# A nanobody interface on a bacterial SUF system NifU family protein

The surface covered by the binder ran from a set of charged strands, across a helix end and its adjoining loop, to a patch of mostly nonpolar side chains. It belonged to a bacterial SUF system NifU family Fe-S cluster assembly protein, and the binder was a nanobody (VHH) of 119 residues. Every structure and effect described here was computed, and none was measured.

Target sequence: MSDINELYKRSIFDHNRNPRNFHAMENASHSCDGYNPLCGDKVHIYVRLDGSDTVEDVSFTGSGCAIFKASASFMTSAIKGMTQVQARETVSKFLDMVTGSSDPEPEDKSMGKLSIFQGVREFPSRVKCATLAWHALTCALDKSTDGEKASSATPDSEARKDVVSTE

Starting nanobody: QVQLVESGGGLVQAGGTLKLSCAASGSTSGINIMAWYRQAPGKQRELVASINRKGTTYYADSVKGRFTISKDNAENTLYLRMNSLKPEDTAVYYCKALTHSGYEAEDYWGQGTQVTVSS

Predicted structure:
């Protein structure tokens, strides 16, 4: 089996210690909470879509393991500036990469810096850590309705409902 | 690398008009979104208006109908025309440019320009 320590590249530690976009957003147009009951990771995703359906800003708060926090940090850096369509395509590509079929590509770099998470597919317990923020993003984007504000009023029980899949 | 320089701030009476400018230089071809933010003393920085590459705009509710964002792509300059100014518009106004390439986005911020609206 691959050595799990090979997941902890320098950039993972950097994003865990210095996470990008790590703050609440008061004027978020979309938000969702996520929770991984196996690891205890918690995330709050905040998105501001502008009138052209583009992610003008995205941020997160929460707590959890290094893989979770780095994944959320990299995700916010990746999707900022994308249209909602592009962001959802990126989610699909990332989830495919980390949940992978049986024959992984040896050096697939099609996802740029996100490709550092490719090895997560070999460690099922880390897949949930790596994917939580991406599922919470999808949840946030699905809540877009006319005139409705982002919601994050009550933690725990509603966070579980807002995270449709940690799988 | 993108550098942003704001100008056009100042002191104005309530009901007055100001036009802010933000000149972008450096690697500007990658800019996806430009925006104006503001920060009043003791408050968090908030989005005022944004404009994307296609020219589609967004405005915070507090400024709709009074402020107009625009950009000049030939001069790489972002503008904010502020009409009917109120004392609560008093803040430092920041220009932001968001670049995106290869699953990586970068925010670039200007130094800010002070707008003070006297009653």

Residues were numbered sequentially along each chain, without an antibody numbering scheme. In the starting model, the binder's framework and CDR2 faced the target's R48 to E56, while CDR3 lay along the target's S77 to M82 and reached T90, K93 and M111 to L114. Each mutant carried one change to the binder and was compared with the parent sequence, meaning the best design up to that point.

## Contact sites across the three CDRs

Predicted affinity after A35→R stood below that of the parent sequence. This CDR1 alanine had only grazed the target's E56, and the mutant could not be placed on the target with confidence. Arginine might in principle pair with a glutamate, but the binder's Y37 and K96 already engaged E56, so there may have been no room for another long side chain.

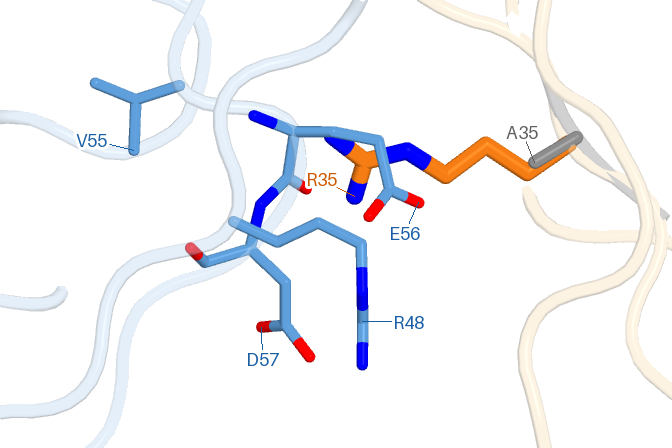
The A35→R change, laid onto the parent pose near target R48, V55, E56 and D57, with the old side chain in gray, the new one in orange and target residues in blue. These views use one predicted model apiece and draw its polar contacts as dashes; a bond that most other predictions lack is treated as absent in the text.

With Y103→H, modelled binding came out weaker. The CDR3 tyrosine had rested against the target's M82, T90, M111 and L114 and formed a hydrogen bond to its K93. The mutant had no reliable pose, but a smaller, more polar ring would plausibly cover this largely nonpolar patch less well.

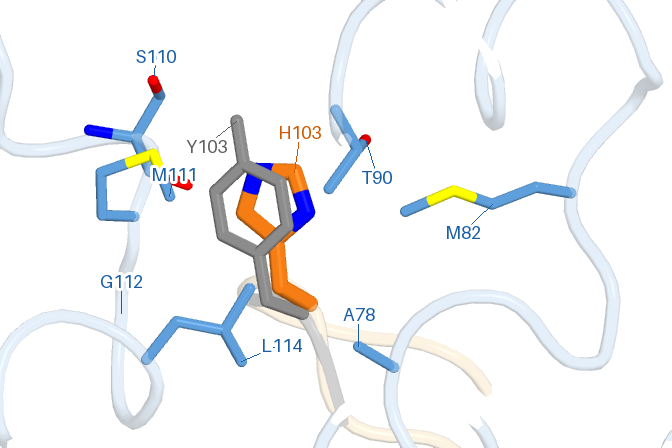
The Y103→H change beside target A78, M82, T90, M111 and L114.

Following N52→S, the binder was expected to hold the target less tightly. The CDR2 asparagine had been hydrogen-bonded to the target's S52, a partner that the shorter serine might not reach. The mutant's placement was too uncertain to confirm this.

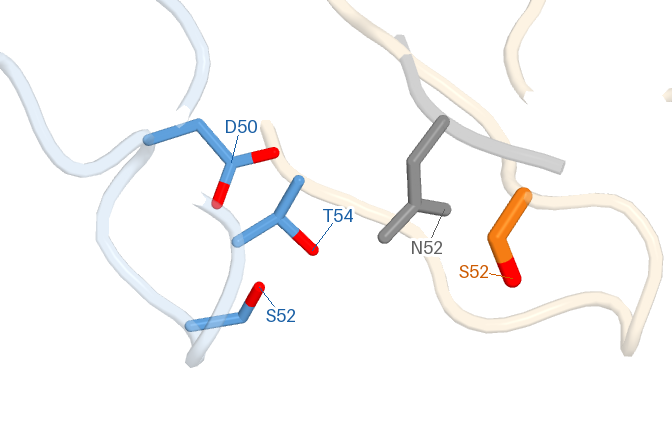
The N52→S change near target D50, S52 and T54.

## CDR3 along the helix end and the nonpolar patch

The A105→S change greatly increased predicted affinity. Alanine in this CDR3 position had made a main-chain hydrogen bond with the target's S77 and leaned against its K80. Serine kept both and added a further hydrogen bond to the S77 backbone, so a small hydroxyl probably fastened the loop more firmly at little cost in space. The binder's D107 also came near the like-charged D57 of the target, evidently without cancelling the gain. This mutant became the parent sequence.

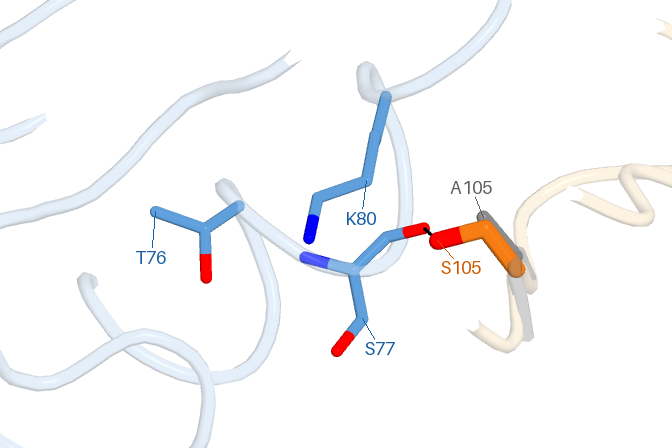
The A105→S change beside target T76, S77 and K80.

The S105→L mutant fell far short of its parent in the prediction, and no dependable binding mode emerged. Leucine has no hydroxyl to offer the target's S77, and its branched bulk probably obstructed the close approach of the two backbones.

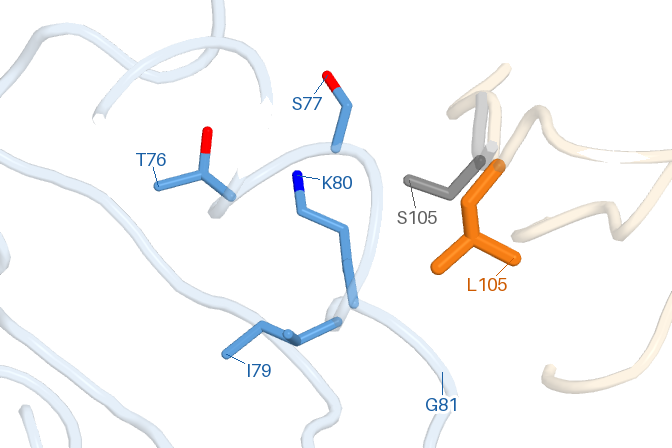
The S105→L change, laid onto the parent pose near target S77, I79, K80 and G81.

Computed affinity after H100→R rose above that of the parent sequence. In CDR3, arginine did what histidine had done, forming hydrogen bonds to the backbone of the target's A78 and K80 and lying against G81 and M82. Elsewhere, the binder's N32 lost its bond to the G81 backbone and its S105 lost contact with K80. Arginine is a good donor to backbone carbonyls, but the contacts themselves did not explain the improvement. The change was carried forward.

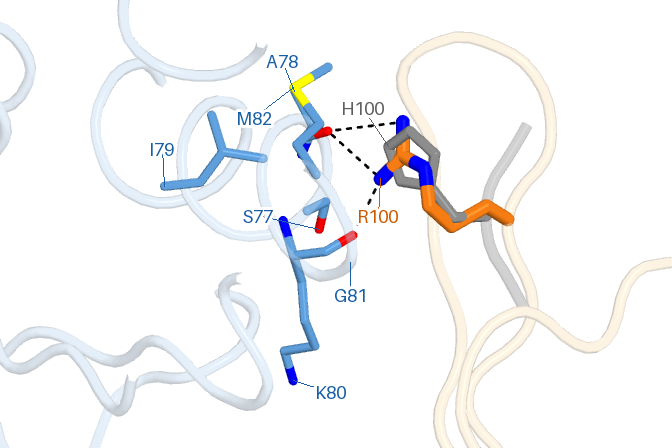
The H100→R change beside target A78, K80, G81 and M82.

With Y103→G, predicted binding came out far weaker. In this parent the tyrosine had covered the target's A78, M82, T90, M111 and L114, whereas glycine merely brushed S77 and A78. The binder's R100 also parted from M82. New contacts from the binder's Y37 to E56 and from its S105 to K80 apparently could not make up for leaving the patch bare.

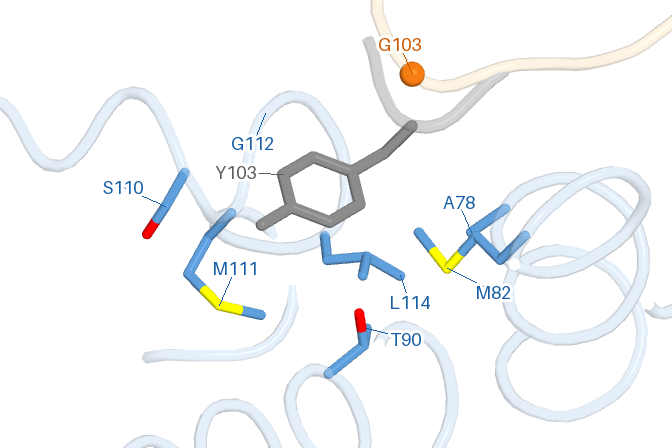
The Y103→G change near target A78, M82, T90, M111 and L114.

Following L98→W, the binder was predicted to attach much less tightly. The CDR3 leucine had lain against the target's K80, and tryptophan touched both K80 and G81. In the framework, however, Y37 lost its hydrogen bonds to the target's R48 and E56, and L47 lost contact with E56. The large ring seemed to have gained local contact by prising the framework away from the strands.

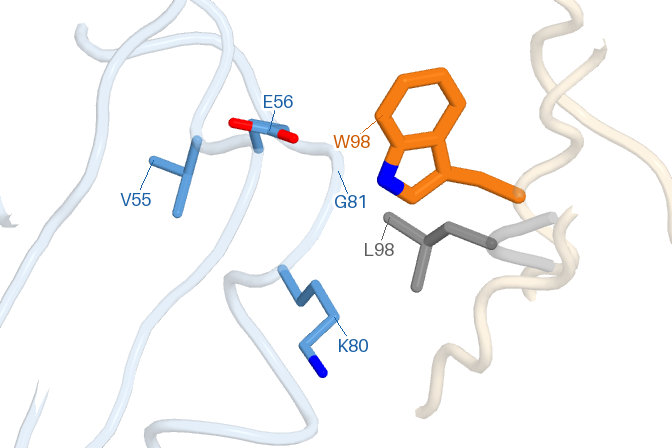
The L98→W change near target V55, E56, K80 and G81.

The Y103→M change left modelled affinity essentially unaltered. Methionine reached the same target residues as tyrosine and added G112, while the binder's Y37 settled against E56. This suggested that the patch called for a sizeable hydrophobic side chain, which did not have to be aromatic. With no clear gain, the parent sequence kept its tyrosine.

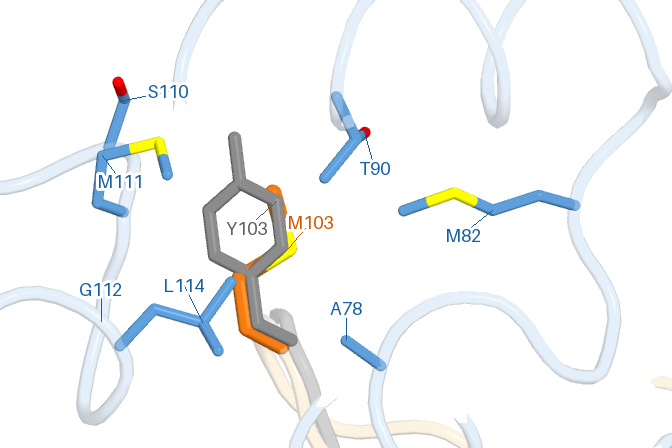
The Y103→M change beside target A78, M82, T90, M111, G112 and L114.

## The CDR2 edge and the charged rim

The Y58→Q mutant outperformed its parent in the prediction. The CDR2 tyrosine had touched the target's D50 and G51, and glutamine retained only D50. Its neighbours gained, however: the binder's N52 formed a hydrogen bond to D50, and its T56 met G51 and bonded to the target's S52. Replacing the ring with a slimmer polar side chain probably let CDR2 settle closer to this turn. The mutant became the new parent sequence.

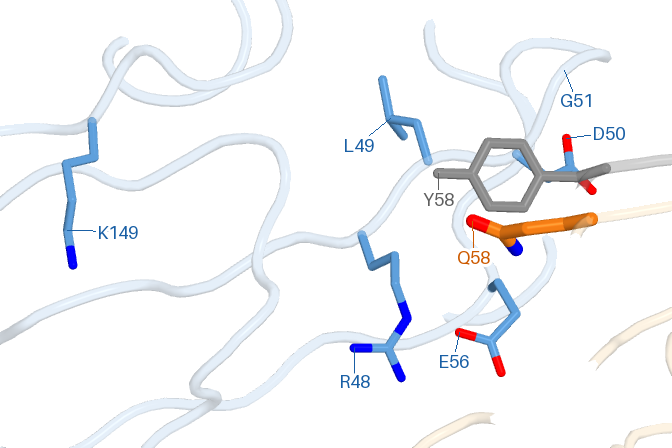
The Y58→Q change near target R48, L49, D50 and G51.

Predicted affinity after D107→L stood far below that of the parent sequence. The CDR3 aspartate had formed a salt bridge with the target's K80, despite lying near its D57, while leucine found no lasting partner. The binder's Q58 gained a bond to the backbone of target L49, and its T56 lost the bond to target S52. The salt bridge therefore appeared to be worth more than any relief from repulsion by D57.

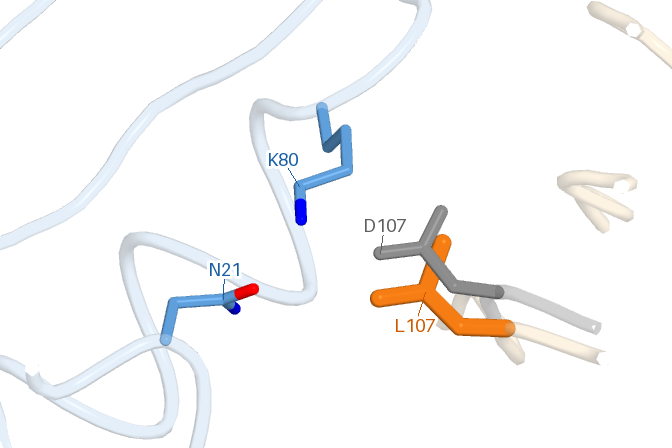
The D107→L change near target N21 and K80.

## Backbone contacts and side-chain reach in CDR2 and CDR3

With S105→L, now made in a parent carrying R100 and Q58, computed binding again came out far weaker. Serine had been hydrogen-bonded to the backbone of the target's S77, and the mutant once more lacked a trustworthy pose. The same result in two backgrounds supported the inference that this site had little room.

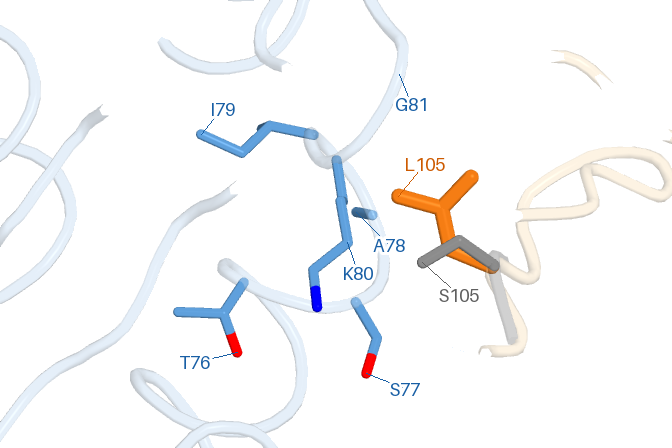
The S105→L change, laid onto the parent pose near target S77, A78, I79 and K80.

Following N52→S in this parent, the binder was expected to bind about as tightly as before, and the change was not kept. Asparagine had bonded to the target's D50 and S52, whereas serine only skimmed D50. The contacts did not explain why this loss was tolerated when the same change had hurt the starting design. The value of the asparagine seemed to depend on the rest of the binder.

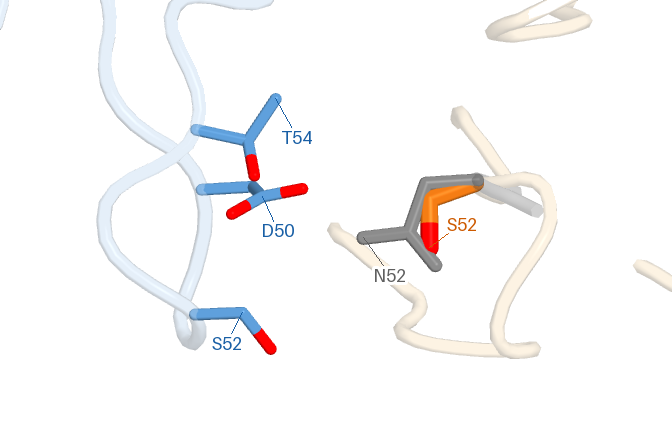
The N52→S change near target D50, S52 and T54.

The L98→E change sharply decreased predicted affinity and left the complex without a well-defined pose. Leucine had rested against the target's K80, whose positive charge might seem to invite a glutamate. The contact was probably with the lysine's hydrocarbon stem, however, and a carboxylate there could have been partly buried and uncomfortably near the target's E56.

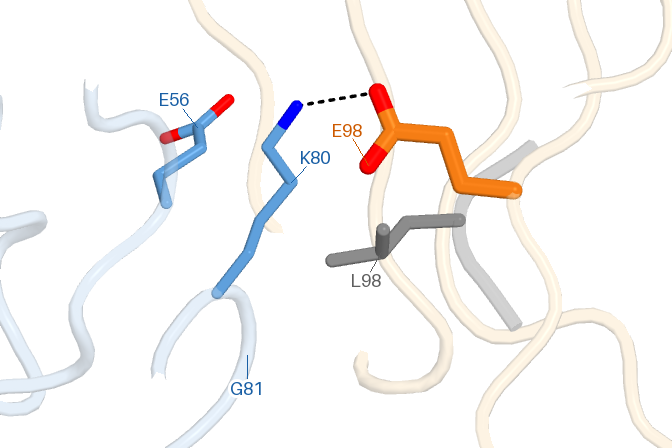
The L98→E change near target E56, K80 and G81.

The R100→Q mutant roughly matched its parent in the prediction, and arginine was retained. Glutamine kept the hydrogen bond to the target's A78 backbone and the contact with G81, but gave up the K80 bond and the M82 contact. In possible compensation, the binder's N32 bonded to the G81 backbone, its K96 bonded to the E56 backbone and its S105 touched K80. A positive charge thus did not appear essential at this position.

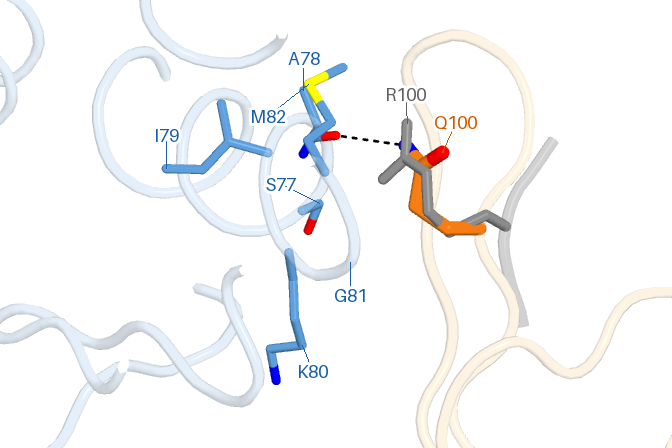
The R100→Q change beside target A78, K80, G81 and M82.

Modelled affinity after Y103→S stood below that of the parent sequence. Tyrosine had covered the target's M82, T90, M111 and L114 and bonded to K93, while serine made only glancing contact with A78 and S110 to K113. The binder's Q58 gained contact with the target's R48, and its S105 with K80. As with glycine, the side chain was probably too small to cover the patch.

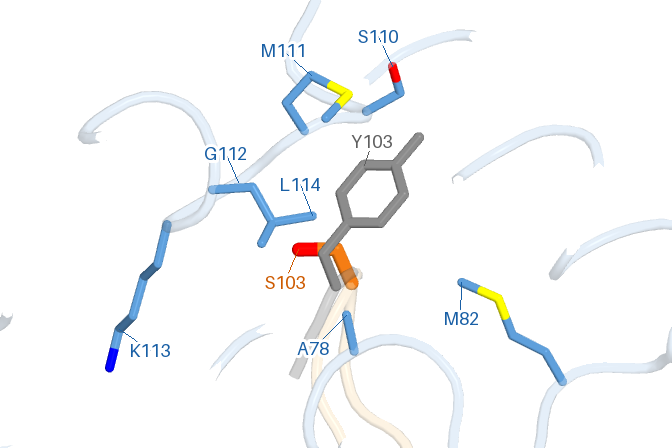
The Y103→S change near target A78, M82, M111, K113 and L114.

## The assembled interface

The best design carried Y58→Q + H100→R + A105→S. It was predicted to bind far better than the starting nanobody, and its interface was modelled with confidence.

Final nanobody: QVQLVESGGGLVQAGGTLKLSCAASGSTSGINIMAWYRQAPGKQRELVASINRKGTTQYADSVKGRFTISKDNAENTLYLRMNSLKPEDTAVYYCKALTRSGYESEDYWGQGTQVTVSS

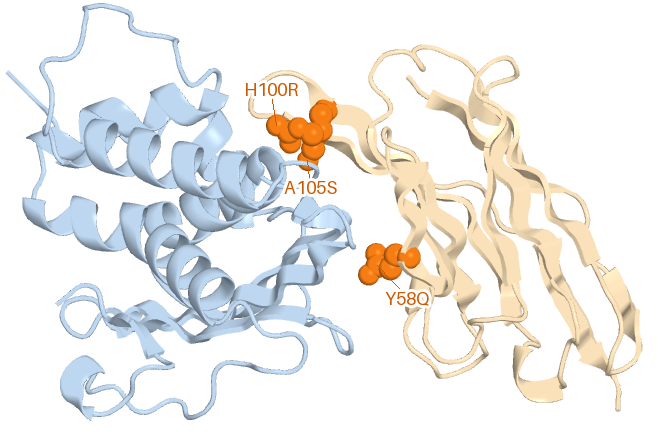
The whole final complex, with the target in pale blue, the binder in pale orange and the side chains that differ from the start as orange spheres.

The predictions favored a CDR3 held closely against the target's backbone from S77 to K80, with a small hydroxyl-bearing serine at binder position 105 and a long hydrogen-bond donor, arginine or glutamine, at 100. The patch around the target's M82, M111 and L114 was best served by a large hydrophobic side chain at 103, either tyrosine or methionine. The target's K80 favored both a moderately sized nonpolar neighbour, L98, and an acidic partner, D107. At the turn from D50 to S52, glutamine was preferred to tyrosine at binder position 58, while the need for asparagine at 52 depended on the background. The binder's Y37, L47 and K96 against the target's strands, and its E104 salt bridge to K113, were present in both the starting and final models but were never varied.

The predictions argued against arginine at binder position 35, leucine at 105, tryptophan or glutamate at 98, small or more polar side chains at 103, and replacing the acid at 107 with a nonpolar residue.